User: What surface of small ribosomal subunit protein uS15 does this 64-residue minibinder cover?

Target: MYLSPEKKAEIFKQHGEVETNTGSAEGQVALFTYRIAHLTEHLKKNRKDFSTQLSLQKLVGKRRGILAYLYKKDIERYRAIIKALSLRDIIKQK

Starting binder: QSFEGLSPEEVLARVTLLNAMDMVREGASEEAIRRYYEVMSPYYEDYQDKYPEEYEEVMRALNQ

In silico complex, binder last:
Amino acid sequence: MYLSPEKKAEIFKQHGEVETNTGSAEGQVALFTYRIAHLTEHLKKNRKDFSTQLSLQKLVGKRRGILAYLYKKDIERYRAIIKALSLRDIIKQK
Amino acid sequence: QSFEGLSPEEVLARVTLLNAMDMVREGASEEAIRRYYEVMSPYYEDYQDKYPEEYEEVMRALNQ
Repeated sequence: MYLSPEKKAEIFKQHGEVETNTGSAEGQVALFTYRIAHLTEHLKKNRKDFSTQLSLQKLVGKRRGILAYLYKKDIERYRAIIKALSLRDIIKQK
Repeated sequence: QSFEGLSPEEVLARVTLLNAMDMVREGASEEAIRRYYEVMSPYYEDYQDKYPEEYEEVMRALNQ
């Protein structure tokens, strides 16, 4: 799944521009969420596309890792980003 | 059709189980099925609770 430079820049500007160092983590979560949504829809229609399946699995893991980091280091940023992106409370799920 | 309302994690789990079942029904070797299932299912979901019949079919083919 290809993400254009313009769309990537838009995502980082929307979520990463607010704060210098903290915006990078929020921007990455937003970028992964965008890619995850596209790959998820593709996989629903093409469940035998194993390359997409593996890519989606890796992206979900990467996003979860960043969110877990925020949860431990700065719970307010964690709450803000999951609210901003309408994510489930992923870290509290078992 | 069966993916409505599922999170990406749930879609991954459902796809993995459905594909493993297809492999069982197509006569793939136990080794191939086990390798696929282990590679594509690194996190345990509630497979057994949500899809007990498919889960049991795959596990039976893997000889438990």

Reply: It covers a mostly helical face, where target Leu43, Phe50, Leu56 and Val60 lie among basic side chains and two glutamines, Gln53 and Gln57. The binder's first helix supplies most contacts, helped by its second helix and loops. All structures and effects here come from computed models and their interface scores, and none is confirmed by experiment. Each variant is compared with the parent sequence, the best design so far.

User: What comes of arginine in place of Ala28, phenylalanine in place of Tyr37 and threonine in place of Met40 in the binder?

Reply: Only Met40, in the second helix, touches the target, at Gln53. The predicted effect is positive, and this becomes the parent sequence. Binder Thr40 meets target Phe50 as well as Gln53, which may help, though its share is not isolated.

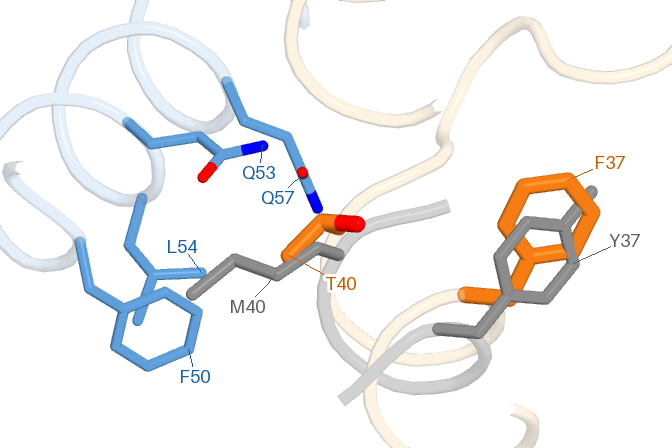
Threonine in place of Met40 and phenylalanine in place of Tyr37, with old side chains gray, new ones orange, and target residues, including Phe50 and Gln53, blue. Here and below, any dashes link polar atoms that lie close in one sampled model; some don't hold up in repeat predictions, and the text doesn't count them.

User: And leucine in place of Tyr36 with phenylalanine in place of Tyr43?

Reply: Second-helix Tyr36 rests on target Phe50 and hydrogen-bonds to Gln53, while loop residue Tyr43 lies against target Val60 and Arg64. Predicted affinity falls. Leu36 only grazes Gln53, and Phe43 keeps just Val60. Losing the ring and hydroxyl at position 36 is a plausible cause.

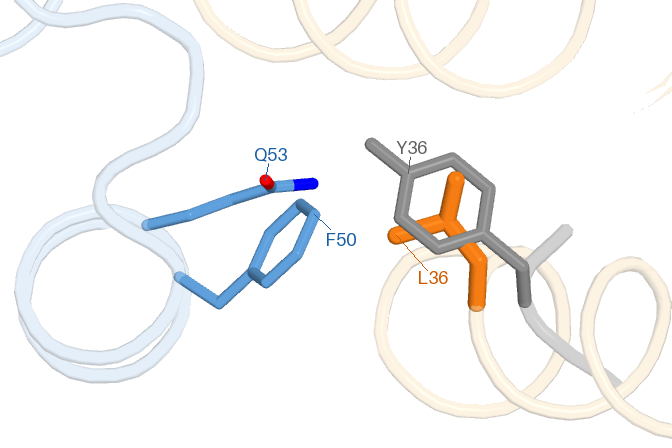
Leucine in place of Tyr36, beside target Phe50 and Gln53.

User: What about isoleucine in place of Leu12 and glutamate in place of Asp22?

Reply: Both are in the first helix, Leu12 against target Leu56, Gln57 and Val60, and Asp22 salt-bridged to target Arg47 and Lys48. The variant is inferior by the score. Both replacements keep those partners, so the contacts offer no clear explanation.

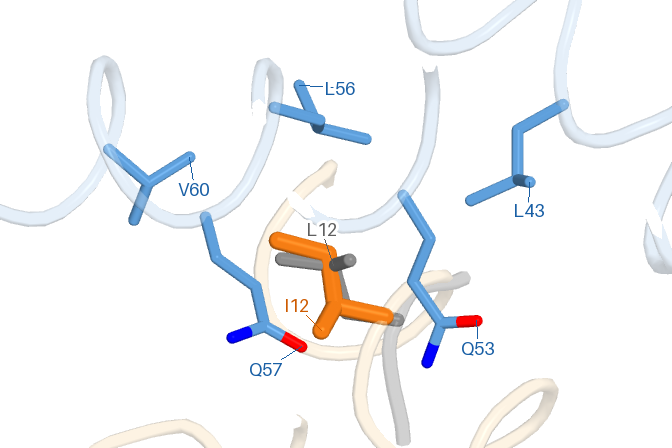
Isoleucine in place of Leu12, near target Leu56, Gln57 and Val60.

User: Serine in place of Thr16, arginine in place of Glu56 and glycine in place of Asn63?

Reply: First-helix Thr16 hydrogen-bonds to target Gln53; the others, in the third helix, have no lasting contact. Predicted affinity is about level, so the parent sequence stays. Ser16 only brushes Gln53, suggesting that this bond is dispensable.

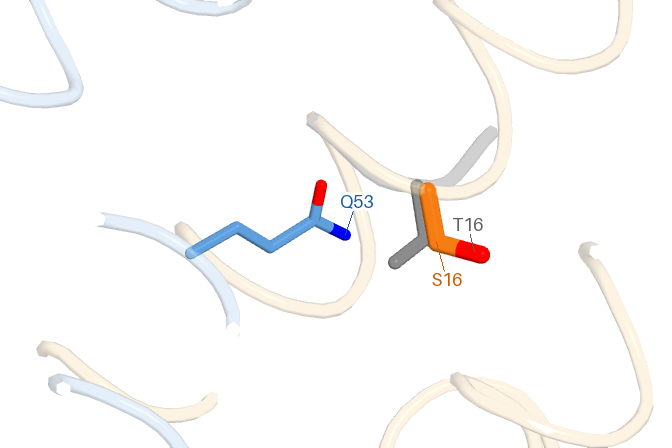
Serine in place of Thr16, beside target Gln53.

User: How do tryptophan in place of Ser7, glutamate in place of Val39 and serine in place of Thr40 fare?

Reply: Loop residue Ser7 skims target Arg88, Val39's backbone bonds to target Gln57, and Thr40 meets target Phe50 and Gln53. The predicted effect is neutral. Trp7 settles against target Leu87 and Arg88, Glu39 keeps the backbone bond, and Ser40 makes only faint contact. Gains and losses may cancel.

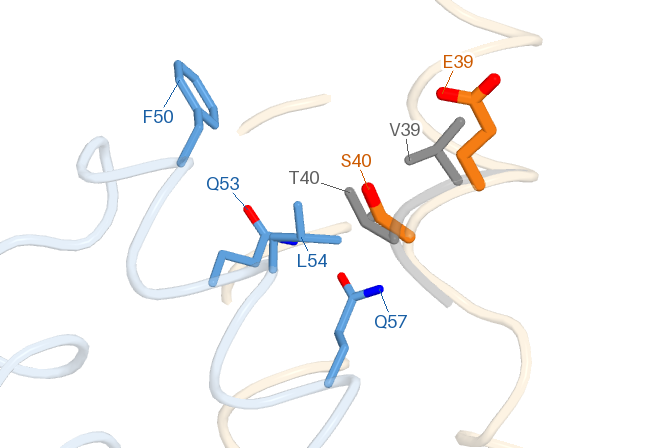
Serine in place of Thr40 and glutamate in place of Val39, near target Phe50, Gln53 and Gln57.

User: And isoleucine in place of Phe3 with tyrosine in place of Val11?

Reply: Phe3, in the opening loop, leans on target Lys44, and first-helix Val11 on target Thr40 and Lys44. The predicted effect is negative. Both replacements still reach Lys44, but Tyr11 trades target Thr40 for Leu43, perhaps because its ring is too large for valine's space.

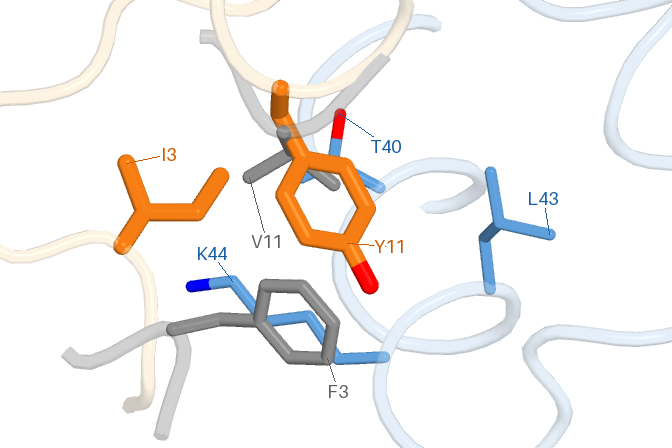
Tyrosine in place of Val11 and isoleucine in place of Phe3, with target Thr40, Leu43 and Lys44.

User: What of leucine in place of Glu26, tyrosine in place of Ser41 and lysine in place of Tyr43?

Reply: Glu26 grazes target Lys48, Ser41 grazes target Gln57, and Tyr43 covers target Val60 and Arg64. By the score, little changes. Leu26 and Lys43 lose contact and Tyr41 stays marginal, but binder Tyr44 takes up Arg64, possibly compensating.

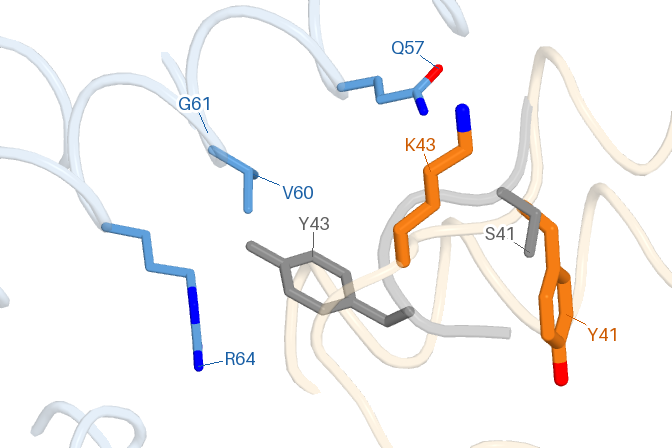
Lysine in place of Tyr43 and tyrosine in place of Ser41, near target Gln57, Val60 and Arg64.

User: Glutamate in place of Val15 and isoleucine in place of Thr40?

Reply: First-helix Val15 nestles against target Leu43 and Arg47, and Thr40 against target Phe50 and Gln53. Predicted affinity falls sharply. The binder cannot be placed reliably, so new contacts are unknown. Burying a charge beside Leu43 is a likely cost, though Ile40 may contribute.

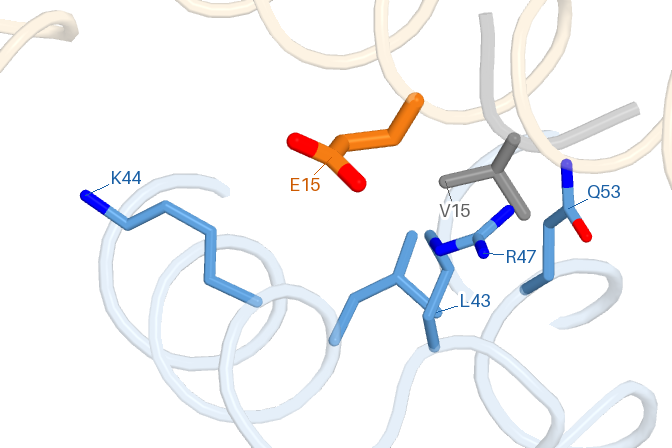
Glutamate in place of Val15, with target Leu43 and Arg47.

User: What happens with aspartate in place of Leu6 and tryptophan in place of Val15?

Reply: Loop residue Leu6 lightly touches target Lys44, and Val15 sits on target Leu43 and Arg47. The variant is far inferior by the score. Asp6 loses contact. Trp15 reaches all three and hydrogen-bonds to the Leu43 backbone, but binder Val11 loses Lys44. The bulky ring may gain contacts by crowding its neighbors.

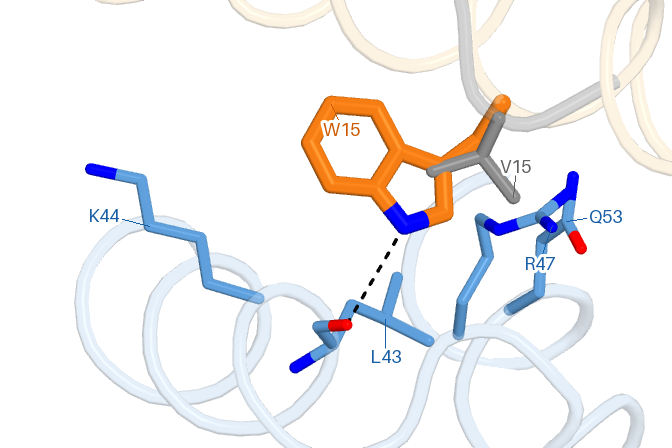
Tryptophan in place of Val15, among target Leu43, Lys44 and Arg47.

User: And glutamine in place of Met21 with serine in place of Thr40?

Reply: First-helix Met21 has no stable partner, while Thr40 touches target Phe50 and Gln53. Predicted affinity holds roughly steady, and neither substitution is kept. Ser40 merely skims target Gln53 and Gln57, so close packing here appears optional.

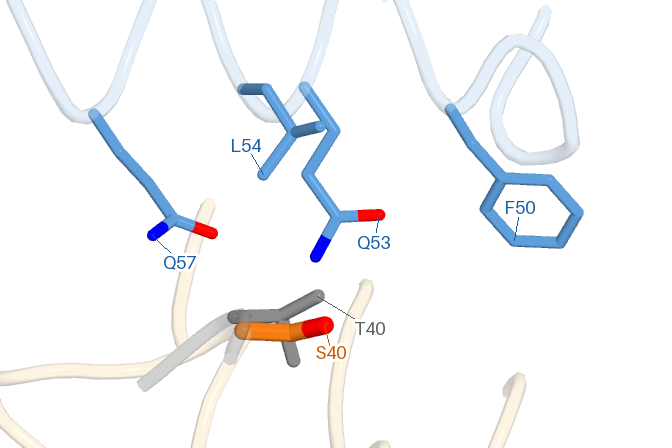
Serine in place of Thr40, near target Phe50, Gln53 and Gln57.

User: How about aspartate in place of Ser7 and leucine in place of Val15?

Reply: Ser7 brushes target Arg88, and Val15 contacts target Leu43 and Arg47. The predicted effect is negative. Asp7 gains a salt bridge to Arg88 and Leu15 adds target Gln53, but binder Glu9 switches from target Arg63 to Arg64, and binder Val11 again loses target Lys44. Even modest extra bulk at position 15 may disturb the fit.

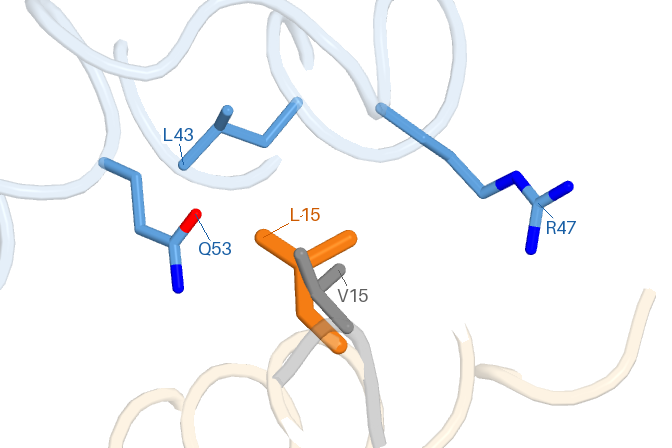
Leucine in place of Val15, with target Leu43, Arg47 and Gln53.

User: Isoleucine in place of Val11, valine in place of Leu12 and methionine in place of Val15?

Reply: Together the original residues cover target Thr40, Leu43, Lys44, Arg47, Leu56, Gln57 and Val60. Predicted affinity falls steeply, and no dependable bound arrangement emerges. All three remain hydrophobic, so shape probably matters too, though no single substitution can be blamed.

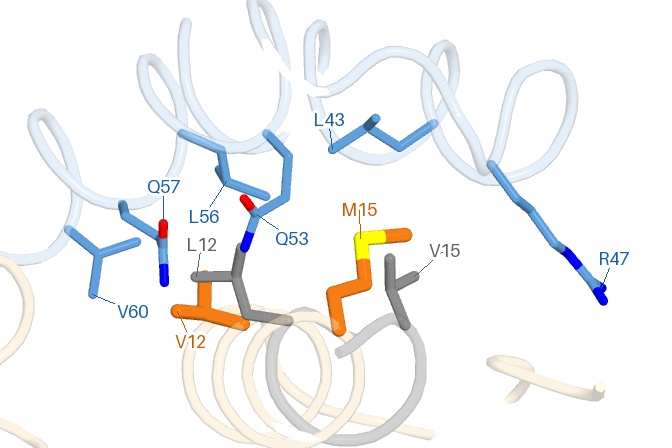
Valine in place of Leu12 and methionine in place of Val15, with target Leu43, Arg47, Leu56 and Val60.

User: What about phenylalanine in place of Leu17 and arginine in place of Met21?

Reply: Neither first-helix residue has a steady hold on the target. Predicted affinity rises, and both substitutions join the parent sequence. The new side chains also lack contacts, while binder Thr40 exchanges its packing for a backbone hydrogen bond to target Gln57. Any explanation is uncertain, but the binder's helices may settle differently.

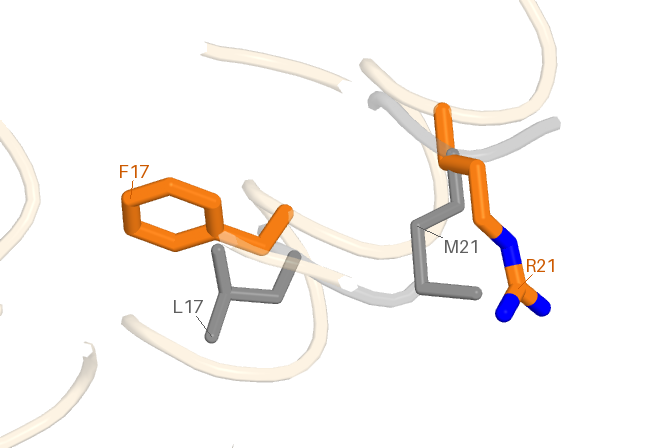
Phenylalanine in place of Leu17 and arginine in place of Met21, with no target residue near enough to show.

User: And tyrosine in place of Phe3, glutamine in place of Leu12 and isoleucine in place of Leu18?

Reply: Phe3 meets target Lys44, Leu12 target Leu56, Gln57 and Val60, and first-helix Leu18 target Arg47. By the score, this variant is inferior. Tyr3 and Ile18 keep their partners. Gln12 bonds to the Gln57 backbone but gives up Leu56 and Val60, probably a poor exchange on a nonpolar patch.

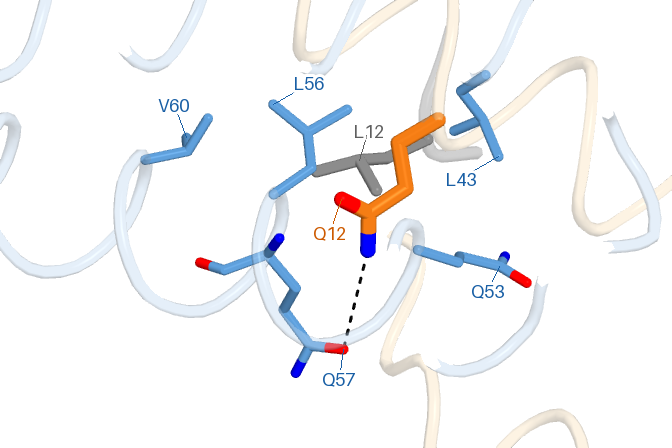
Glutamine in place of Leu12, near target Leu56, Gln57 and Val60.

User: What follows from arginine in place of Glu10 and alanine in place of Asp22?

Reply: Both first-helix acids form salt bridges, Glu10 with target Arg88 and Asp22 with target Arg47 and Lys48. The variant is superior by the score and becomes the parent sequence. Arg10 has no steady partner, and Ala22 just grazes Lys48. However, binder Ser41 gains a backbone bond to target Gln57, and binder Tyr43 and Tyr44 reach target Gly61 and Arg64. Exposed salt bridges often contribute little, and releasing these may let that loop sit better.

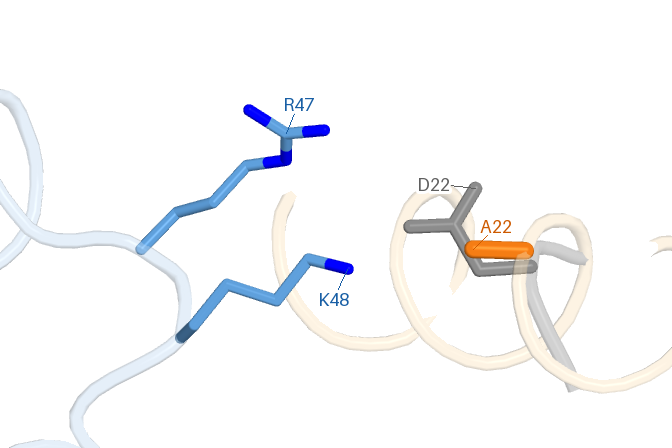
Alanine in place of Asp22, beside target Arg47 and Lys48.

User: Proline in place of Ser7 and aspartate in place of Ala22?

Reply: Ser7 now has no lasting contact, and Ala22 skims target Lys48. Predicted affinity falls. Pro7 stays clear and Asp22 regains its salt bridges, but binder Ser41 loses its bond to target Gln57, and binder Tyr44 leaves target Arg64. This fits a trade between the bridges and the loop, although proline may also matter.

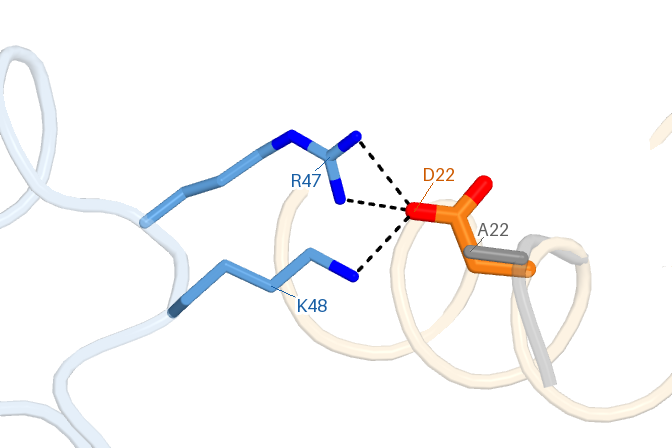
Aspartate in place of Ala22, beside target Arg47 and Lys48.

User: How do tyrosine in place of Phe3 and histidine in place of Arg10 compare?

Reply: Phe3 rests on target Lys44, and Arg10 has no regular partner. The predicted effect is strongly negative. Tyr3 keeps Lys44 and His10 remains free, so local contacts do not explain it. Binder Tyr43 and Tyr44 lose target Gly61 and Arg64, hinting at a wider shift.

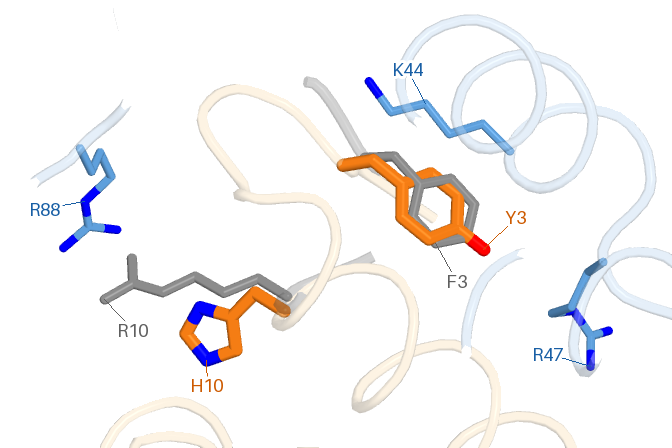
Tyrosine in place of Phe3 and histidine in place of Arg10, with target Lys44, Arg47 and Arg88.

User: And glutamine in place of Phe3, leucine in place of Ser41 and threonine in place of Tyr43?

Reply: Phe3 touches target Lys44, Ser41's backbone bonds to target Gln57, and Tyr43 lies over target Lys58 and Gly61. Predicted affinity falls a long way. Gln3 and Thr43 disengage, Leu41 only brushes Gln57, and binder Tyr44 loses target Arg64. Loosening both loops together probably accounts for it.

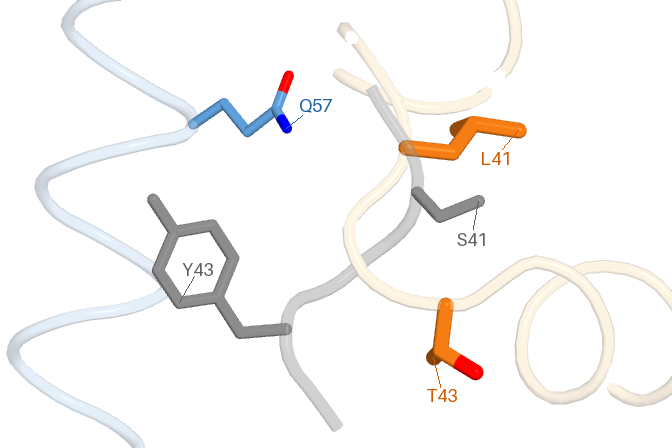
Threonine in place of Tyr43 and leucine in place of Ser41, near target Gln57, with the old binder overlaid on the new pose.

User: What about glutamine in place of Arg21, methionine in place of Thr40 and glycine in place of Asn63?

Reply: Only Thr40 reaches the target, lightly, at Phe50, Gln53 and Gln57. The variant is greatly inferior by the score. Met40 presses against target Phe50, Gln53 and Leu54, while binder Val15, Val39 and Ser41 lose their respective contacts with target Gln53, Phe50 and Gln57. The longer chain may prop the surfaces apart, though losing Arg21 could also count.

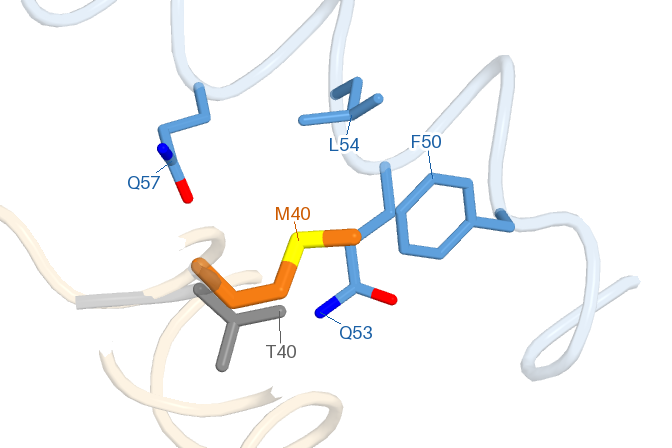
Methionine in place of Thr40, among target Phe50, Gln53, Leu54 and Gln57.

User: Which design is best overall, and what does this target want from a binder?

Reply: The best design is: QSFEGLSPERVLARVTFLNARAMVREGRSEEAIRRYFEVTSPYYEDYQDKYPEEYEEVMRALNQ

It carries Arg10, Phe17, Arg21, Ala22, Arg28, Phe37 and Thr40, is far superior to the start by the score, and has a confidently predicted interface.

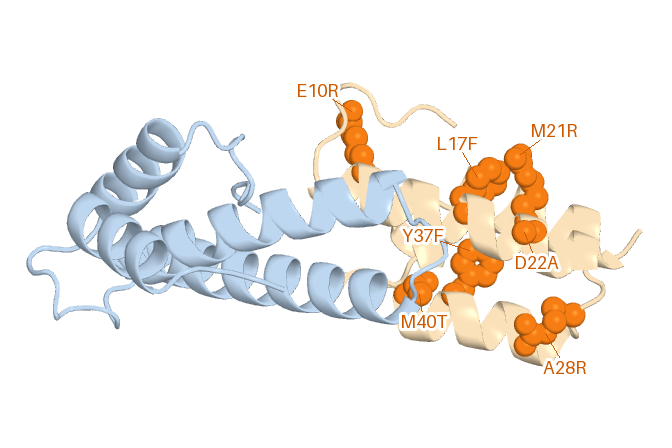
The whole final complex, with the target pale blue, the binder pale orange and side chains that differ from the start as orange spheres.

Since substitutions come in groups, these preferences are inferences. The predictions favor a closely fitted hydrophobic strip of binder Val11, Leu12 and Val15 across target Leu43, Lys44 and Leu56. Around it they favor aromatic rings: binder Phe3 on target Lys44, Tyr36 on target Phe50 and Gln53, and Tyr43 and Tyr44 near target Gly61 and Arg64. Small side chains suit binder positions 22 and 40, apparently letting the Ser41 backbone bond to target Gln57.

The predictions disfavor bulk or charge at binder position 15, polar or beta-branched residues at 12, replacing Phe3 or Tyr36, and adding salt bridges to this basic surface at the expense of packing.